This site on a putative bacterial N-acetyltransferase poses a mixed chemical problem. Aromatic and aliphatic side chains lie among charged ones, across helices, strands and loops, so a binder has to cover the greasy patches without burying an unpaired charge. All effects on binding described here, like the structures behind them, come from computer prediction rather than measurement.

The target, possibly one domain of a larger protein: MLIETPNLKIRPFQAEDLEAVYKYMSDTQVTYYLPEGTMTKSDVASFIADNQKAFAICNKNNGKLMGHIEFYAWFGDHTYEIGWAINPEFHRCGVAYEAAFAALKYGFQQLGIHRVIATAQPENKASYRLMEKLGMVREGHFRQCIPKGNGVWWDEYFYSMLAEDFKRPLVQER

The starting design, a 66-residue minibinder with two helices: RREELAELRDSFYDEYVQAKFNLYLAIQEAKEAGDDERRARLEAEADALYDRGDADFDRKYQAIRQ

Each candidate is made from the current lead and compared with it; the starting design holds that place first. Substitutions are always in the binder, and the partners they touch belong to the target.

What do V17R, F21P and Y50F do, when Val17 rests on the target's Gly94 and Tyr97, Phe21 on Asn7 and Val95, and Tyr50 on Arg92?

Prediction: The modelled interaction gets much weaker, with no reliable placement of the binder. Proline may disrupt the first helix, and arginine brings charge to a nonpolar contact.

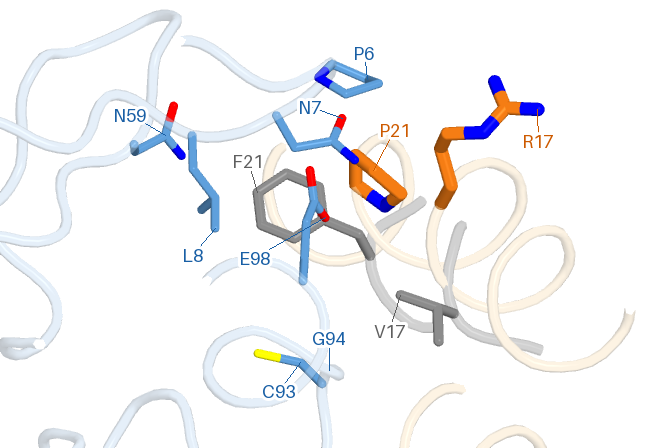
F21P and V17R near the target's Asn7, Cys93 and Gly94, with old side chains gray, new ones orange and target residues blue. Throughout, dashed lines are the polar contacts of just the one model drawn; some don't hold up in repeat predictions, and the text doesn't count them.

How about Y13N, D47A and F57L? Tyr13 lies against Tyr97, Asp47 forms a salt bridge with Arg92, and Phe57 covers Glu132 and Lys133.

Prediction: The modelled interaction is far weaker and the pose uncertain. Losing aromatic surface and a charge pair together is a plausible cause.

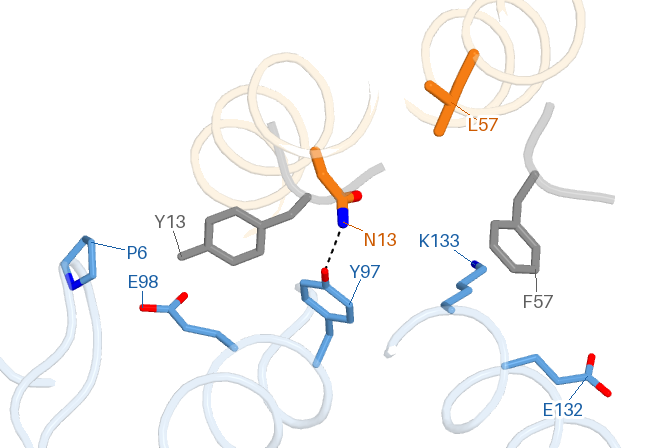
Y13N and F57L near the target's Tyr97, Glu132 and Lys133.

Tyr24 touches Met66, Phe90 and Cys93, while Tyr61 touches Glu132. What follows from Y24V and Y61E?

Prediction: A much weaker modelled interaction, without a dependable pose. The binder's Glu61 could repel the target's Glu132, and valine suits helices poorly.

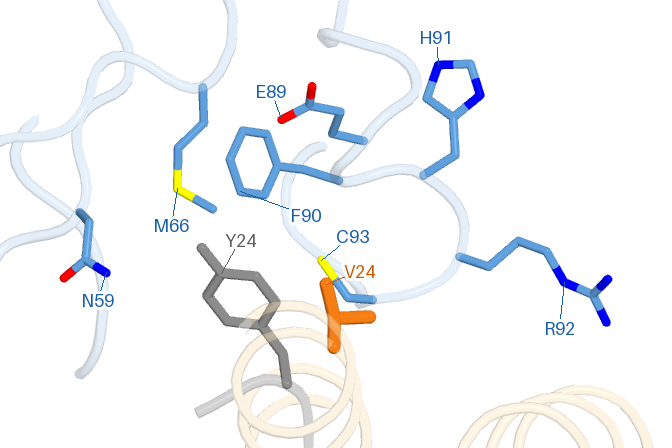
Y24V beside the target's Met66, Phe90 and Cys93.

What happens with R1L, V17Y and F57M? Arg1 grazes Arg174, Val17 meets Gly94 and Tyr97, and Phe57 meets Glu132 and Lys133.

Prediction: The modelled interaction weakens, and its geometry is unresolved. Tyrosine may be too bulky at position 17.

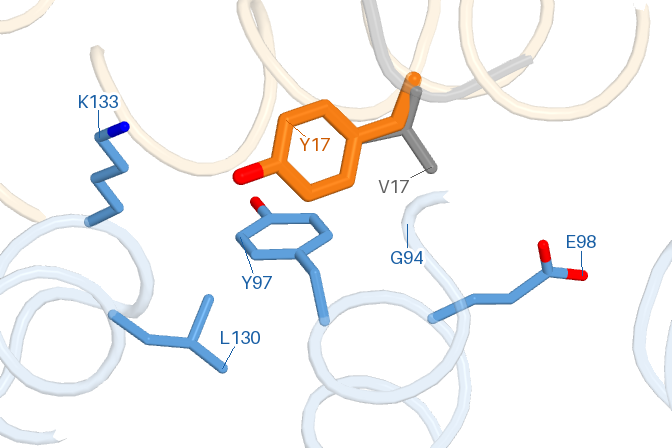
V17Y near the target's Gly94 and Tyr97.

Arg2 pairs with Glu164 and Asp165, Leu5 brushes Val137, and Val17 sits on Gly94 and Tyr97. How does a candidate with R2E, L5P and V17L fare?

Prediction: Its modelled interaction is weaker, and no trustworthy pose emerges. Charge reversal probably turns attraction into repulsion, while proline may fray the helix.

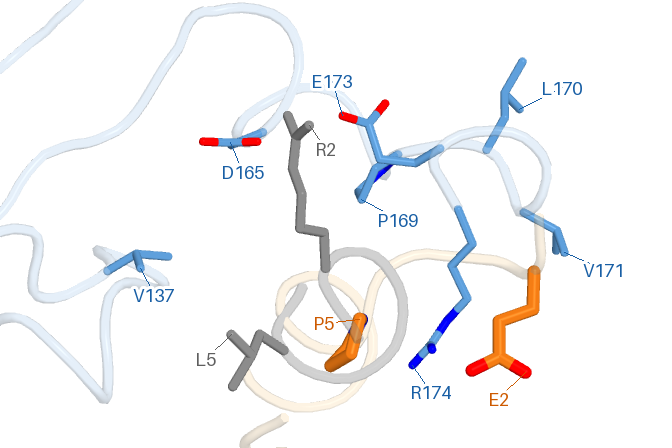
R2E and L5P, laid onto the earlier design's pose, near the target's Val137 and Asp165.

What about R1D, Y13L and F21M, where Arg1 skims Arg174, Tyr13 contacts Tyr97, and Phe21 contacts Asn7 and Val95?

Prediction: The modelled interaction weakens greatly, leaving the placement in doubt. Leucine and methionine stay hydrophobic, so ring shape may matter beyond greasiness.

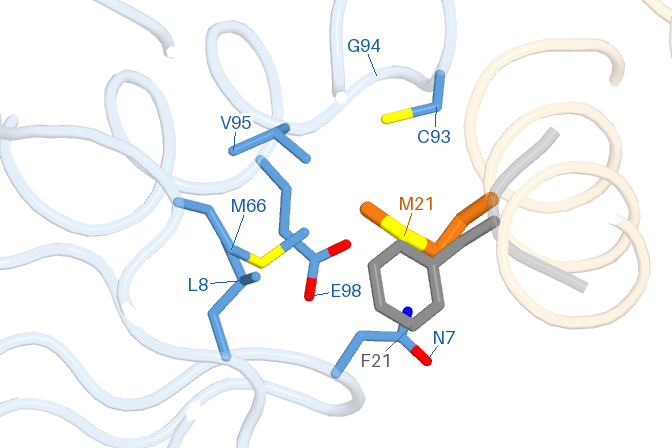
F21M among the target's Asn7, Leu8 and Val95.

Phe12 leans on Tyr97 and Lys133, and Asp47 bridges to Arg92. What is the effect of F12I and D47S?

Prediction: The modelled interaction is essentially unchanged, and the current lead stays. Ile12 keeps the same partners and Ser47 hydrogen-bonds to Arg92, so each seems an adequate stand-in.

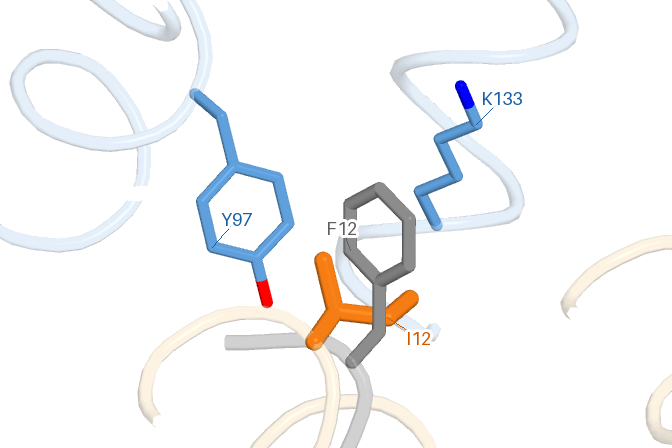
F12I beside the target's Tyr97 and Lys133.

What comes of A6V, D54W and Y61Q, given that Ala6 touches Arg168, Asp54 pairs with Lys133, and Tyr61 lies on Glu132?

Prediction: The modelled interaction becomes far weaker, with no convincing pose. Tryptophan cannot supply the salt bridge and may crowd the target's helix.

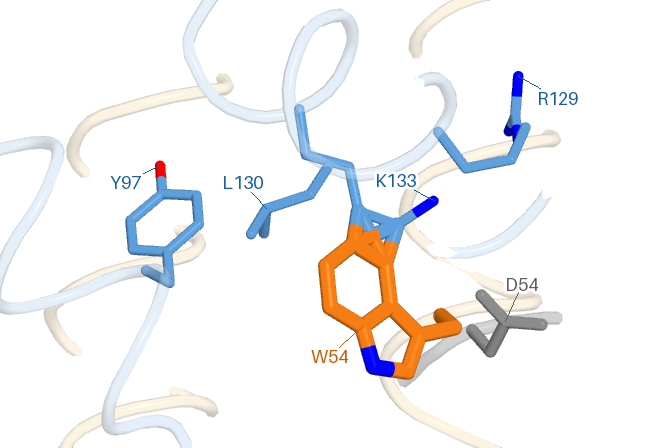
D54W near the target's Arg129 and Lys133.

Phe12 covers Tyr97 and Lys133, and Asp54 balances that lysine's charge. What if they change through F12Q and D54T?

Prediction: A weaker modelled interaction results, and the pose is unreliable. The target's Lys133 likely loses both nonpolar cover and an acidic partner.

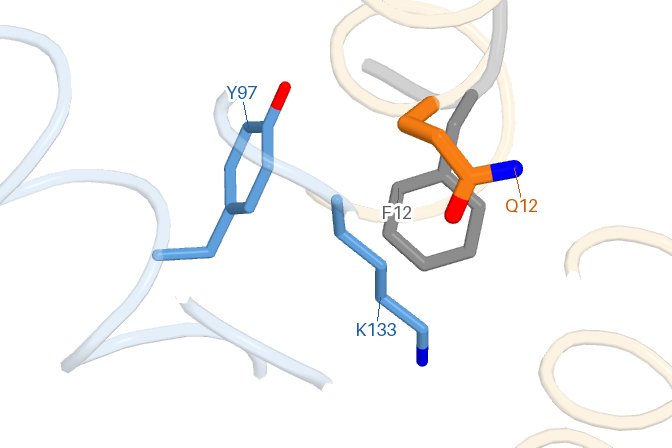
F12Q next to the target's Tyr97 and Lys133.

How do F12Y, K20L and Y24G play out? Phe12 contacts Tyr97 and Lys133, Lys20 contacts Cys93, and Tyr24 spans Met66, Phe90 and Cys93.

Prediction: The modelled interaction gets much stronger, and this candidate becomes the current lead. Tyr12 and Leu20 keep their predecessors' partners, while Gly24 only grazes Cys93. The binder's Phe21 gains a backbone hydrogen bond with Cys93, and its Gln28 reaches Phe90. Less bulk at 24 and a nonpolar residue at 20 may let the helix settle closer, though the credit cannot be divided.

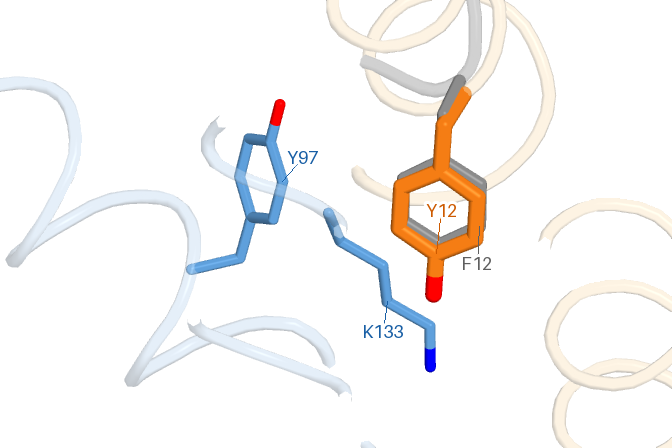
F12Y against the target's Tyr97 and Lys133.

Tyr12 lies on Tyr97 and Lys133, Leu20 on Cys93, and Asp58 pairs with Arg129 near the like-charged Glu132. What do Y12E, L20F and D58E bring?

Prediction: A far weaker modelled interaction and a shifted pose. Glu12 leaves its partners, Glu58 holds no lasting contact, and Phe20 spreads across Arg92, Cys93 and Gly94. Lost packing at 12 and added bulk at 20 may displace the binder.

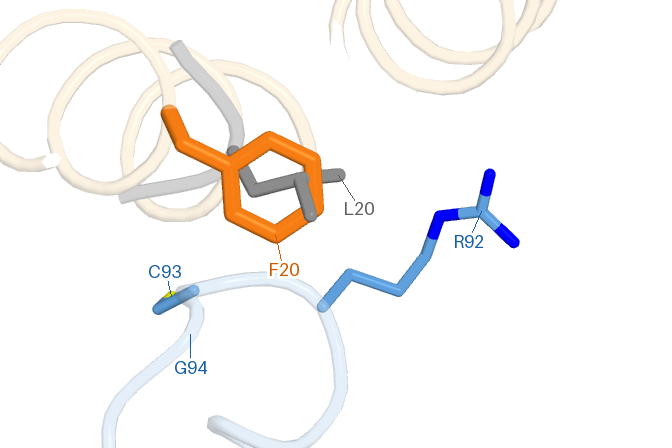
L20F by the target's Arg92, Cys93 and Gly94.

What follows F21A and D47R, with Phe21 nestled among Asn7, Leu8, Met66 and Val95, and Asp47 bridging to Arg92?

Prediction: The modelled interaction gets weaker. Ala21 keeps the backbone bond to Cys93 but loses the packing, and Arg47 hardly reaches Arg92. An unfilled patch and like charges probably both cost something.

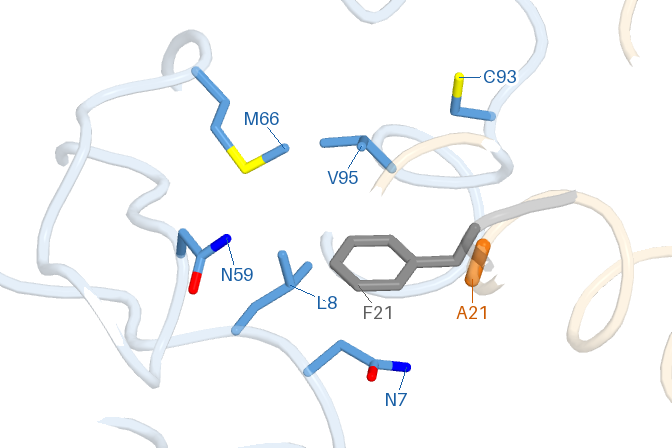
F21A near the target's Asn7, Leu8, Met66 and Val95.

Glu15, Leu23 and Ala46 have no regular partner on the target. What do E15Q, L23Y and A46L do?

Prediction: The modelled interaction strengthens, so all three carry forward in the current lead. Leu46 reaches Cys93, and the binder's Phe57 adds contact with Arg129; Gln15 and Tyr23 stay off the target. Extra nonpolar cover may help, but it is not tested alone.

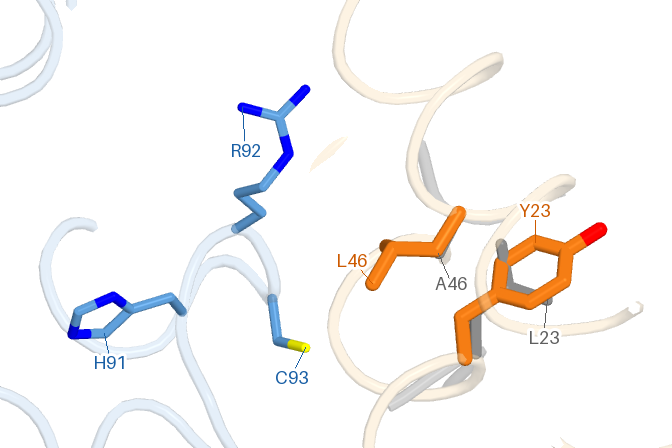
A46L and L23Y near the target's His91, Arg92 and Cys93.

Neither Glu4 nor Arg52 holds a lasting contact. What is the result of E4Q and R52E?

Prediction: The modelled interaction stays about level, and neither substitution is kept. Both new side chains remain clear of the target, which may explain the indifference.

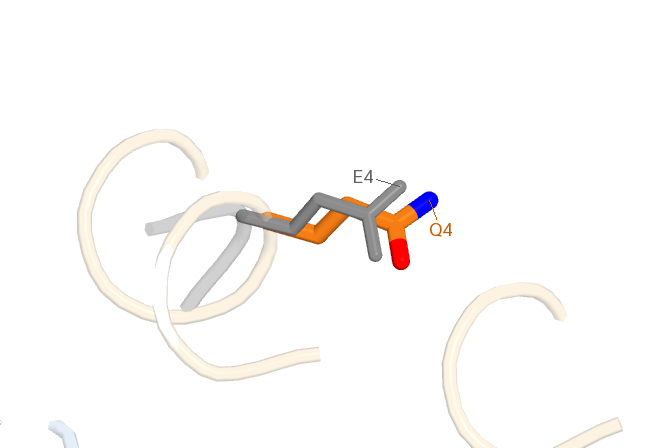
E4Q, with no target residue close enough to draw.

Leu46 touches Cys93, and Tyr50 lies along Arg92. How do L46A and Y50E turn out?

Prediction: The modelled interaction is much weaker. Ala46 just brushes Arg92, Glu50 finds no stable partner, and the binder's Asp51 loses its salt bridge to Arg92. That arginine seems to prefer a ring at 50 to another acid, although the shortened side chain at 46 may also contribute.

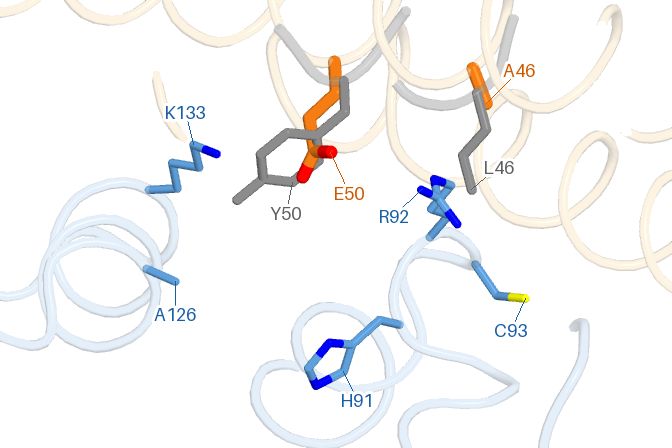
L46A and Y50E around the target's Arg92 and Cys93.

And G53A with R65M, at positions that have no consistent target contact?

Prediction: The modelled interaction gets stronger, making this the current lead. Neither new residue engages the target, and the binder's Leu46 and Val17 lose packing on Cys93 and Gly94 respectively, so contacts do not explain the gain. Alanine may steady the second helix better than glycine.

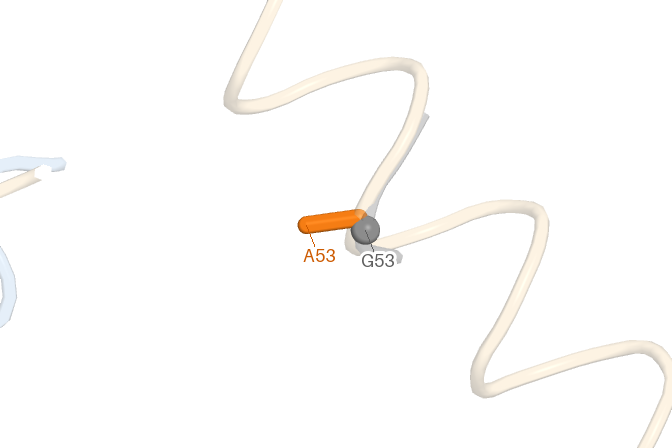
G53A, with no target residue within drawing range.

Leu20 meets Cys93, Phe21 sits among Asn7, Leu8, Met66 and Val95, and Gln62 is off the interface. What happens with L20Y, F21W and Q62D?

Prediction: The modelled interaction weakens sharply. Tyr20 adds Gly94, Trp21 adds Asn59 and a hydrogen bond to Asn7, and Asp62 stays clear. Yet the binder's Asp54 and Phe57 lose hold of Arg129, suggesting that larger rings here disturb the fit elsewhere.

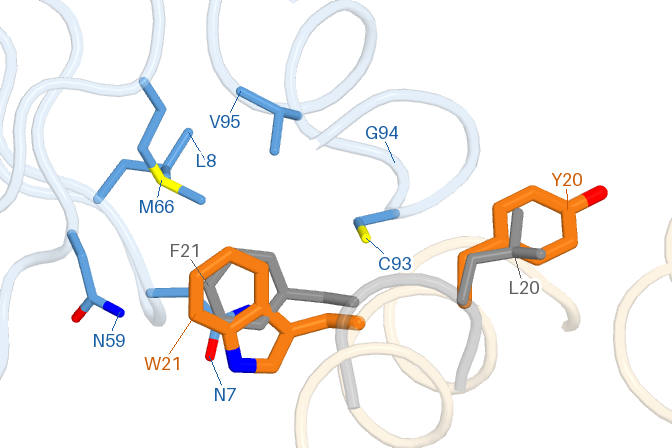
F21W and L20Y near the target's Asn7, Asn59, Met66 and Cys93.

What about R9V, Y12D and L46I? Arg9 lies on Phe101 and Leu134 and hydrogen-bonds to Tyr97 and the Phe166 backbone; Tyr12 covers Tyr97 and hydrogen-bonds to Lys133; Leu46 skims His91 through Cys93.

Prediction: The modelled interaction becomes much weaker. Ile46 contacts Cys93, but Val9 reaches only Lys133 and Leu134, and Asp12 has no lasting partner. The shorter side chains at 9 and 12 probably cannot span this surface.

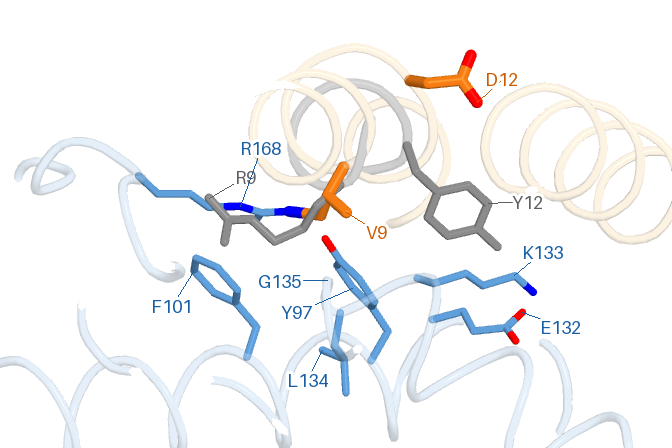
R9V and Y12D near the target's Tyr97, Phe101, Lys133 and Leu134.

Glu3 touches Pro169, Leu20 touches Cys93, and Phe21 packs among Asn7, Leu8, Met66 and Val95 while bonding to the Cys93 backbone. What do E3W, L20W and F21L produce?

Prediction: A much weaker modelled interaction, with the binder displaced. Trp3 scarcely meets Pro169, Trp20 moves to Asn7 and Met66, and Leu21 retains only Asn7. The bulky tryptophan at 20 may take over space that Phe21 filled.

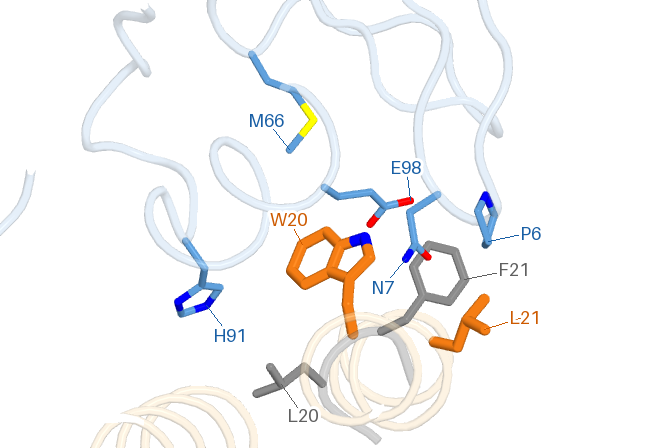
F21L and L20W, with the old binder laid onto the new pose, near the target's Asn7 and Met66.

The best design overall carries F12Y, E15Q, K20L, L23Y, Y24G, A46L, G53A and R65M. Its modelled interaction is much stronger than the starting design's, and its interface is predicted with confidence.

Its sequence: RREELAELRDSYYDQYVQALFNYGLAIQEAKEAGDDERRARLEAELDALYDRADADFDRKYQAIMQ

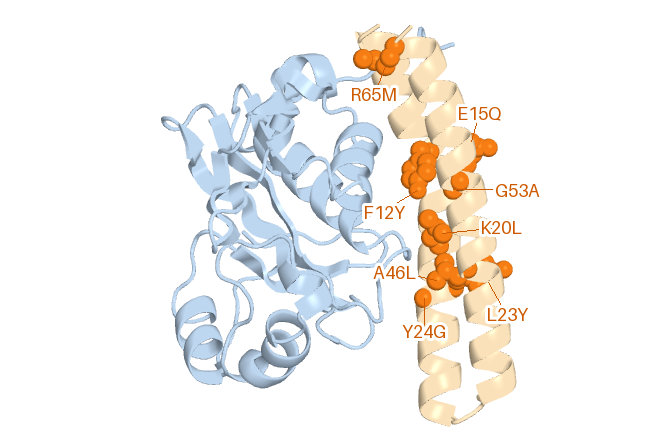
The final complex, with the target pale blue, the binder pale orange and side chains that differ from the start as orange spheres.

What does this target want from a binder? Substitutions always come in groups, so single-position preferences remain inferences. On the binder's first helix, the predictions favor Phe21 against the target's Asn7, Leu8, Met66 and Val95, leucine at 20 against Cys93, and glycine at 24. The target's Tyr97 is best served by compact Val17, aromatic Tyr13 and a hydrophobic surface at 12, where tyrosine can also bond to Lys133. The binder's Arg9 supplies both reach and hydrogen bonding.

On the second helix, they favor rings at 50, 57 and 61 lying along the target's charged side chains, and possibly helix-friendly alanine at 53. Complementary charges complete the fit: the binder's Arg2 with Glu164, Asp10 with Arg168, Asp47 with Arg92 (serine appears tolerable there), and Asp54 and Asp58 by Arg129, with Asp54 also reaching Lys133. They disfavor helical prolines, reversed charges in these pairs, acids at 12 or 50, aromatic bulk at 20, and every replacement tried for Val17 or Phe21.